# A nanobody against a TNase-like protein, side chain by side chain

The target was a TNase-like domain-containing protein from Alphaproteobacteria. The nanobody's site spanned helices and neighbouring loops, where hydrophobic side chains lay among several arginines.

Target sequence: MILLAAALACAPVATDGDSIRLCSGERVRLLGVDAPELGGCHPRGRHCAPGDPIASRDNLRRLIEGKALKIERIAKDRYGRTIARVRVNGRDLSCAQLAGGFAIYRRDWDNGLRIWKECGR

Starting nanobody: EVQLVESGGGLVKPGGSLRLSCAASGFTFSLSFMFWFRQAPGKEREFVSAILSNGVTLYADSVKGRFTISRDNAKNSLYLQMNSLRAEDTAVYYCVTKQLVDGEIKTYWGQGTLVTVSS

Backbone model:
């Protein structure tokens, strides 16, 4: 532990296909999208994002690695996560995950239709 | 390579109906974000409708209630049912998809199909 703490530089980490943990400890959730879940999908009463949860997370990880994040914070959810629009080099990460097929759009999670307006243009 | 081929355009009287189709290939259609756009003579391309991989649909206000977007993933096909057509719906209609290529969002357009609404 001591050796790791002394040697580590911190960078934001994709924890799944729609979530990033910042160096501050802040948990950020991409606005308006739902990524495939590692714990499986409960089929009754829910539309699950298709695809591989690992591939979805790894795509987000690749998009953010070594890049500056531009974060527009919108709200907090009941679990303390920050709901945000996140951009890298002008590209909205919600739009990128949708375009790559790594997440599905959730209108009821898209405050003010911000993601729809950005991605549907 | 991504290919989008529209069909079903034509001449129709005001109040009439048309159904547009788009045959898609070269990408995983069932996971795709699909759109209809249109361009009237002398105007910019404008959004008409979208359908996401999970079936969620969105419409421009000018077409809401008159147009219905749908998809058939088994046939790699996108559709637009256009009812109660008006002269202002006259345009070239484009099938559109957005894909993530090497970290970039790339937009692919079909060649378009002409819809003319005239007496």

Every structure and effect on binding here was a computed estimate, presumably reasonable but never measured. Residues are numbered sequentially along each chain, not by an antibody scheme. Each variant was made from, and compared with, the best design so far, called the template.

## The CDR loops and the target's C-terminal region

With K98D, the binder was predicted to bind far less avidly. In CDR3, K98 had rested against target C119, and the variant could not be placed reliably. Aspartate both shortens the side chain and reverses its charge, so either change may have been responsible.

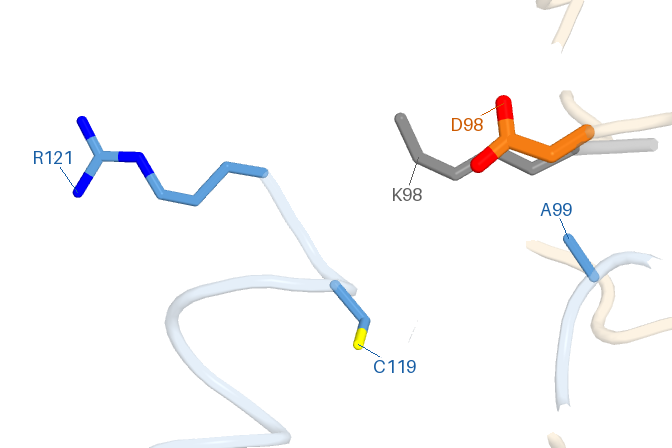
K98D laid onto the template's pose, with the old side chain gray, the new one orange, and target A99, C119 and R121 blue. Only one of the repeated predictions is pictured each time, with dashes for its possible hydrogen bonds; the text goes by what most predictions agree on, which may be fewer bonds.

Versus the template, L31S+T57Y was predicted to bind about equally well and was not kept. In CDR1, L31 had grazed target L98 and G101, whereas serine brushed only G101. In CDR2, T57's backbone hydrogen bond to target R107 disappeared, and tyrosine found no steady partner. Binder I105 also lost touch with target A99. These losses were apparently tolerable.

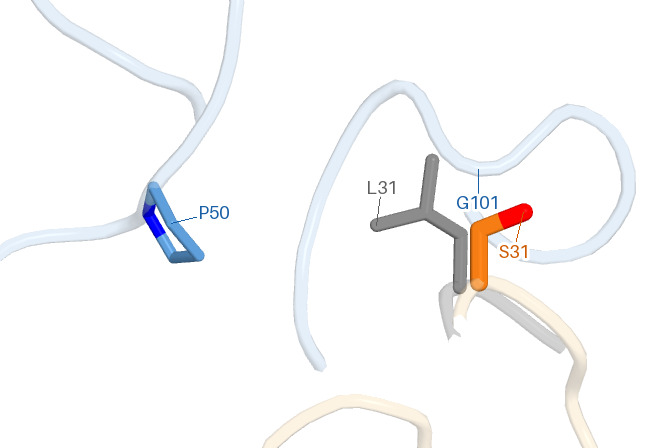
L31S beside target P50 and G101.

Introduced into CDR2, S53D was a large setback for predicted binding. Serine had only skimmed target I104, yet the variant had no dependable pose. That slight contact did not explain the result, though there may have been little room for a larger, charged group.

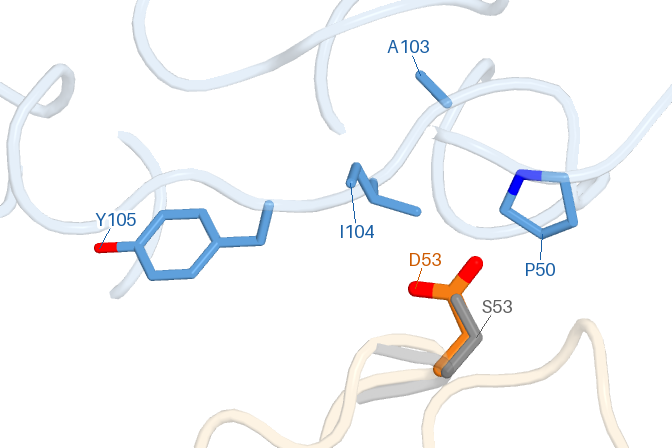
S53D overlaid on the template's pose, near target A103, I104 and Y105.

As for L100H, the modelled binding was much looser. This CDR3 leucine had lain against target A96, A99 and G100, and no convincing complex emerged with histidine. Such small residues offer a shallow, largely nonpolar surface, probably ill suited to a polar ring.

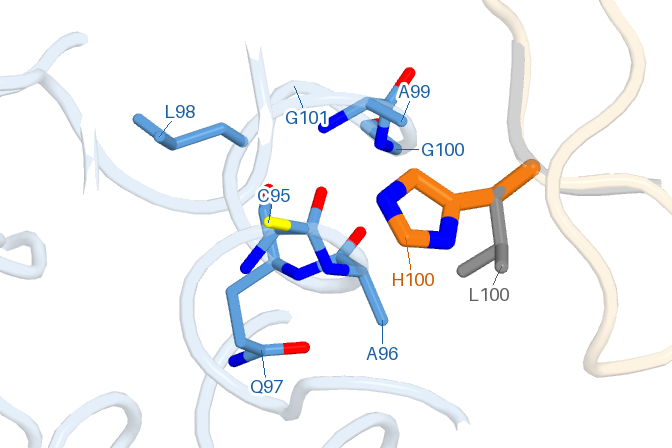
L100H overlaid on the template's pose, near target A96, A99 and G100.

When F33P was introduced, binding was predicted to weaken sharply. F33 in CDR1 had contacted target L98, while the variant's placement was uncertain. Proline removes hydrophobic reach and constrains the backbone, and either could have unsettled the interface.

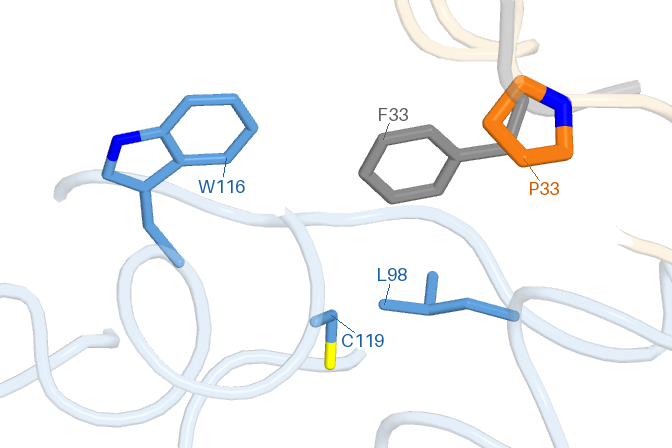
F33P overlaid on the template's pose, near target L98, W116 and C119.

As a result of L52M+E104D, much predicted affinity was gained, and this variant became the template. In CDR2, L52 had touched target Y105, whereas methionine reached both Y105 and W116, plausibly because its flexible, sulfur-containing chain fits well against aromatic rings. In CDR3, the shorter D104 preserved the salt bridge to target R91. Binder F33 also gained contact with target C119. This variant alone could not divide the credit between the mutations.

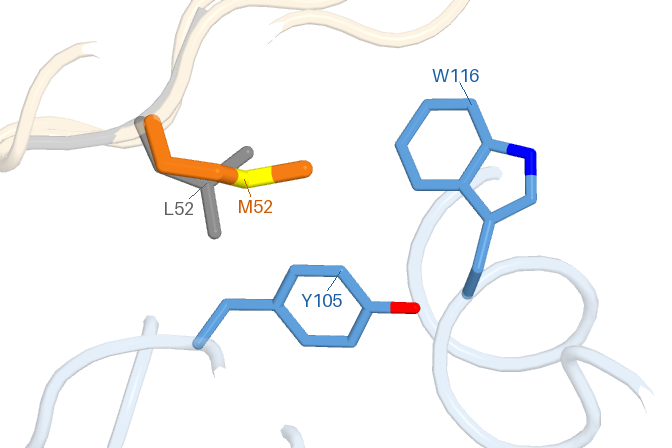
L52M with target Y105 and W116.

## CDR3 and the surface around target R62 and R91

With I105F, the binder was expected to bind far less avidly. Isoleucine had nestled against target R91, C95, A96 and A99, but the variant settled into no trustworthy pose. The rigid ring was probably too bulky for that space.

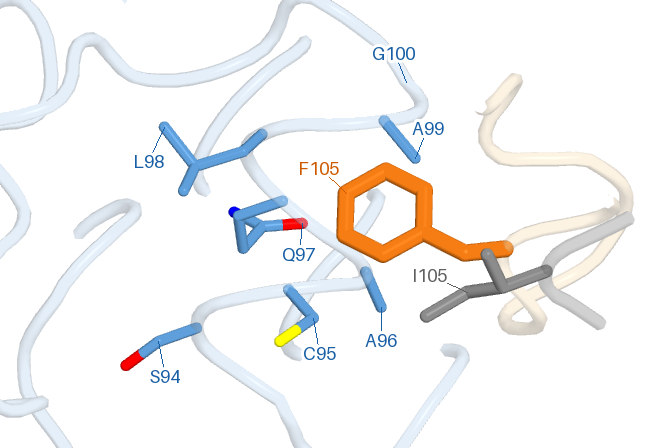
I105F overlaid on the template's pose, near target C95, A96 and A99.

Compared with the template, G103M was predicted to bind better, and it was carried forward. Glycine had offered a backbone hydrogen bond to target R91, whereas methionine lay against target R62 and L63. Next door, binder D102 gained a backbone hydrogen bond and a salt bridge to R62. The added side chain may have both covered nonpolar surface and positioned the loop.

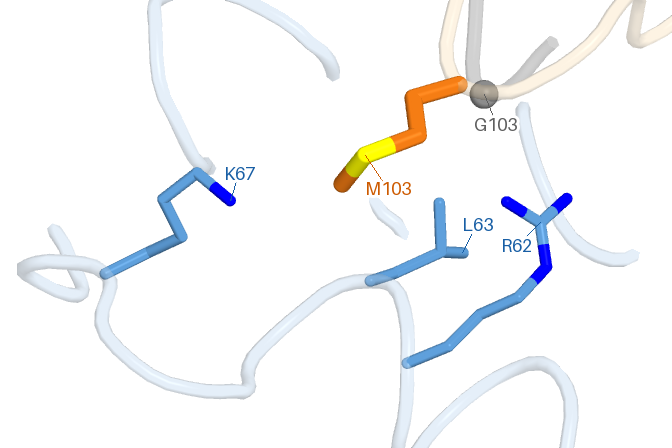
G103M with target R62, L63 and K67.

In this binder, D102E was a neutral change for computed binding and was not retained. Glutamate kept the backbone hydrogen bond to target R62 but lost the salt bridge, suggesting that this charge pair contributed little by itself.

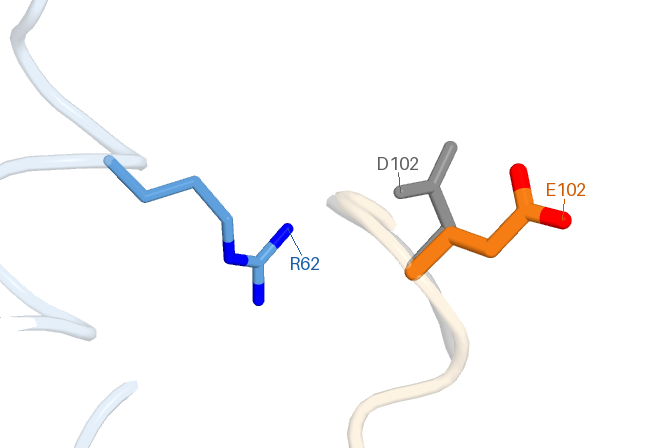
D102E beside target R62.

For I105M, the prediction was much looser binding. Methionine touched the same target residues as isoleucine: R91, C95, A96 and A99. Elsewhere, binder F35 gained target C119, but binder F33 lost target W116, and D102 lost its links to target R62. Together with I105F, this suggested that isoleucine's compact, branched shape helped seat the wider interface.

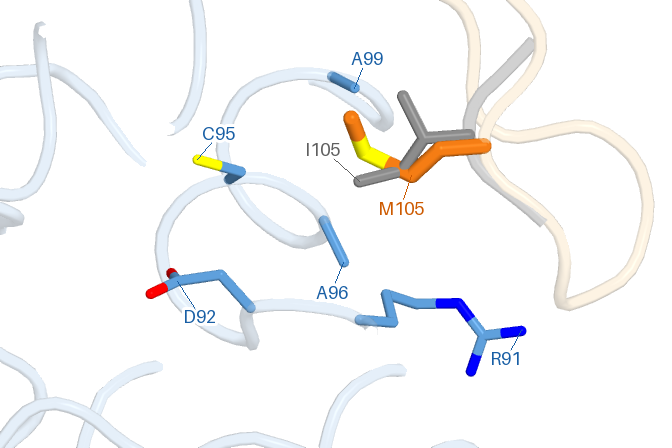
I105M with target R91, C95, A96 and A99.

## CDR2 at target W116 and CDR3 at target L63

Once L58V+M103W was introduced, modelled binding weakened. In CDR2, L58 had contacted target R107 and W116, while the shorter valine reached only W116. Tryptophan kept methionine's contacts with target R62 and L63, adding K67 and a backbone hydrogen bond to R91, but binder D102 lost its salt bridge. Added contacts were thus no guarantee of improvement, and neither mutation could be blamed alone.

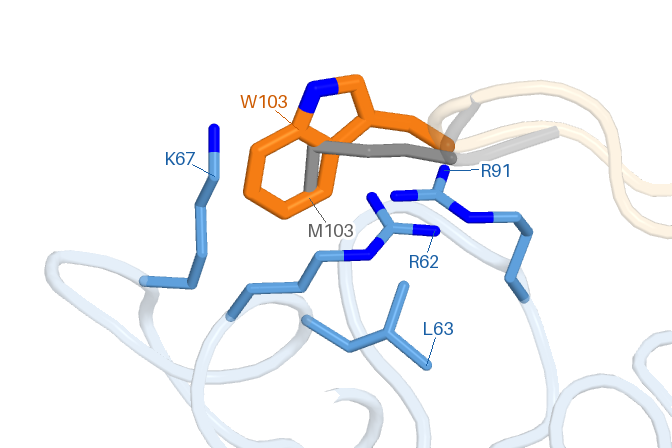
M103W with target R62, L63, K67 and R91.

Through the reversion M52L, predicted affinity was lost. Leucine retained target Y105 but no longer reached W116. This isolated one half of L52M+E104D and supported the idea that methionine helped by spanning both rings.

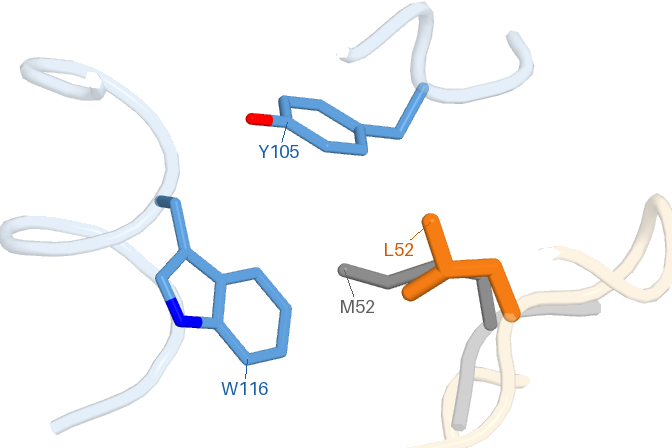
M52L with target Y105 and W116.

With L58P+M103G, the binder was predicted to bind much less avidly. Proline kept L58's contact with target W116 but not R107. Glycine exchanged contact with target R62 and L63 for a backbone hydrogen bond to R91. Binder D102 let go of target R62, although F35 gained target C119. Undoing G103M probably accounted for some of the loss, and proline may also have strained the backbone.

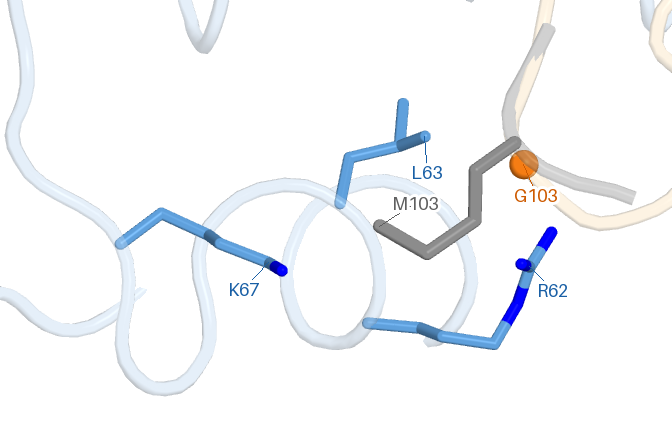
M103G near target R62, L63 and K67.

## CDR1 and CDR2 along target L98 to Y105

Against the template, F33M was computed to bind better, and it was adopted. Phenylalanine had contacted target L98 and W116, whereas methionine met L98 and A99. Binder K98 traded its packing against target C119 and G120 for a hydrogen bond to the C119 backbone, and binder I105 lost contact with target R91. Unlike proline, methionine offered a long, adaptable hydrophobic chain, which may have let its neighbours settle differently.

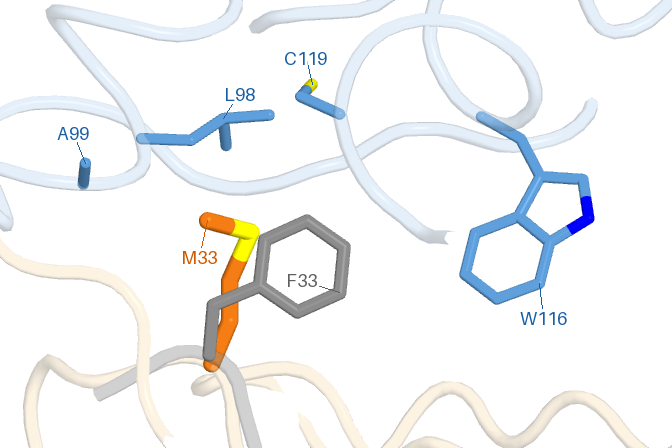
F33M with target L98, A99, W116 and C119.

Introduced into CDR2, N54L was neutral for predicted binding and was not kept. Leucine preserved contact with target I104 but could not make asparagine's hydrogen bond to the Y105 backbone. Renewed packing of binder K98 against target C119, and of I105 against target R91, may have compensated.

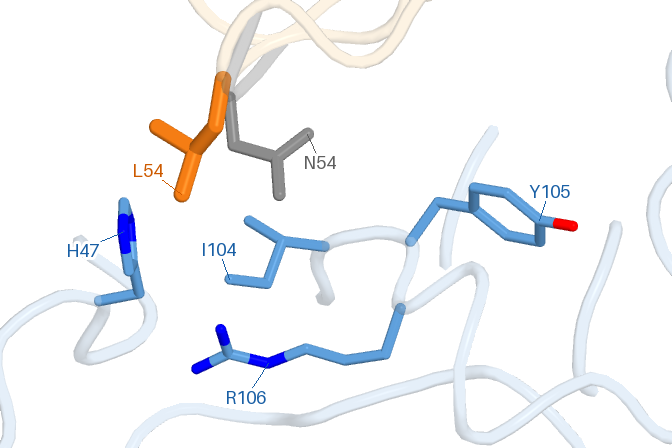
N54L near target I104, Y105 and R106.

As for L31I, modelled binding was much like the template's, so leucine stayed. Isoleucine sat more firmly on target G101, where leucine had merely brushed L98 and G101. Binder F35 and K98 gained contact with target W116 and C119, respectively, without evident benefit.

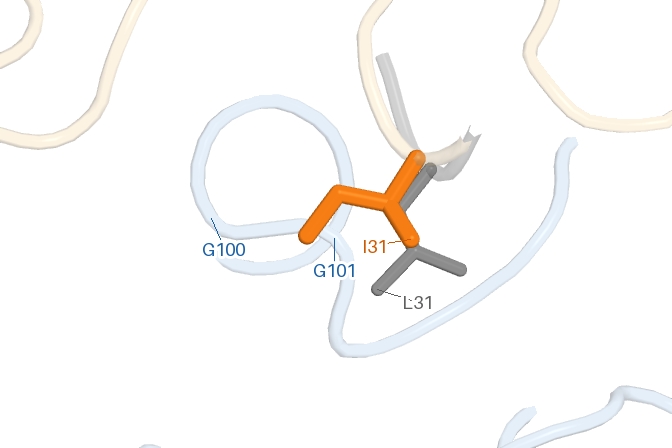
L31I beside target G100 and G101.

When L31T was introduced, binding was expected to stay about the same, and the template stood. Threonine grazed target L98 and G101 just as leucine had, while binder K98 gained packing against target C119. Position 31 seemed too peripheral for polarity to matter much.

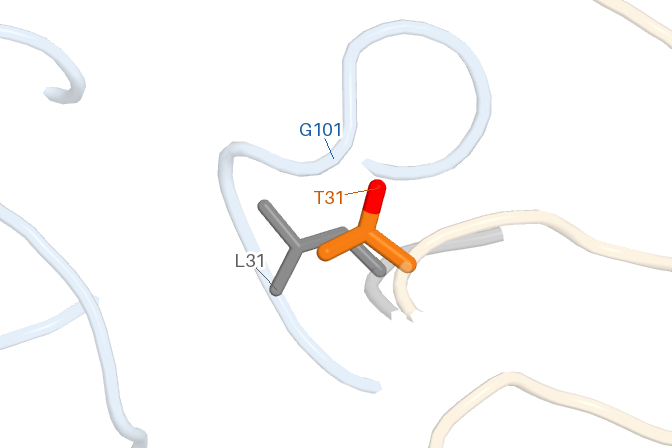
L31T beside target G101.

## The whole interface

The best design carried F33M+L52M+G103M+E104D. It was predicted to bind far better than the starting nanobody, with a confidently modelled interface.

Final sequence: EVQLVESGGGLVKPGGSLRLSCAASGFTFSLSMMFWFRQAPGKEREFVSAIMSNGVTLYADSVKGRFTISRDNAKNSLYLQMNSLRAEDTAVYYCVTKQLVDMDIKTYWGQGTLVTVSS

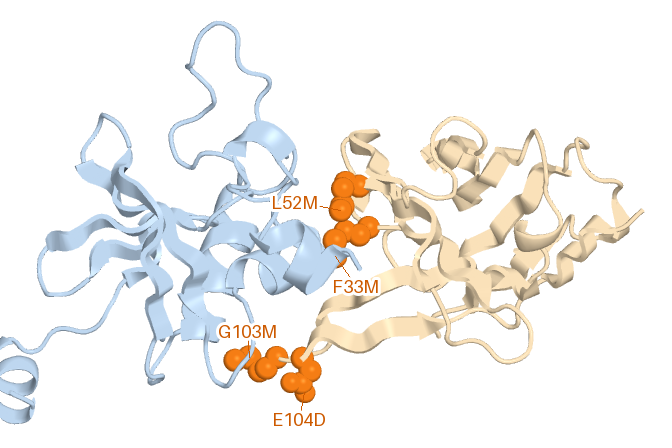
The final complex, with the target pale blue, the binder pale orange, and side chains that differ from the start as orange spheres.

The predictions favored flexible hydrophobic side chains at binder positions 33, 52 and 103: methionine against target L98 and A99, across Y105 and W116, and beside R62 and L63, respectively. Over target A96 and A99, they favored the branched aliphatic shapes of binder L100 and I105. Binder F47, A50 and L58 completed the packing around target W116.

Among polar residues, the favored design kept K98 near the backbone of target C119 and R121, and an acidic residue at 104 facing target R91. Binder positions 31, 54 and 102 tolerated the substitutions tried. The predictions argued against aspartate at 53 or 98, proline at 33, histidine at 100, and phenylalanine or methionine at 105. Replacing L58 also looked risky, although it was never tested alone.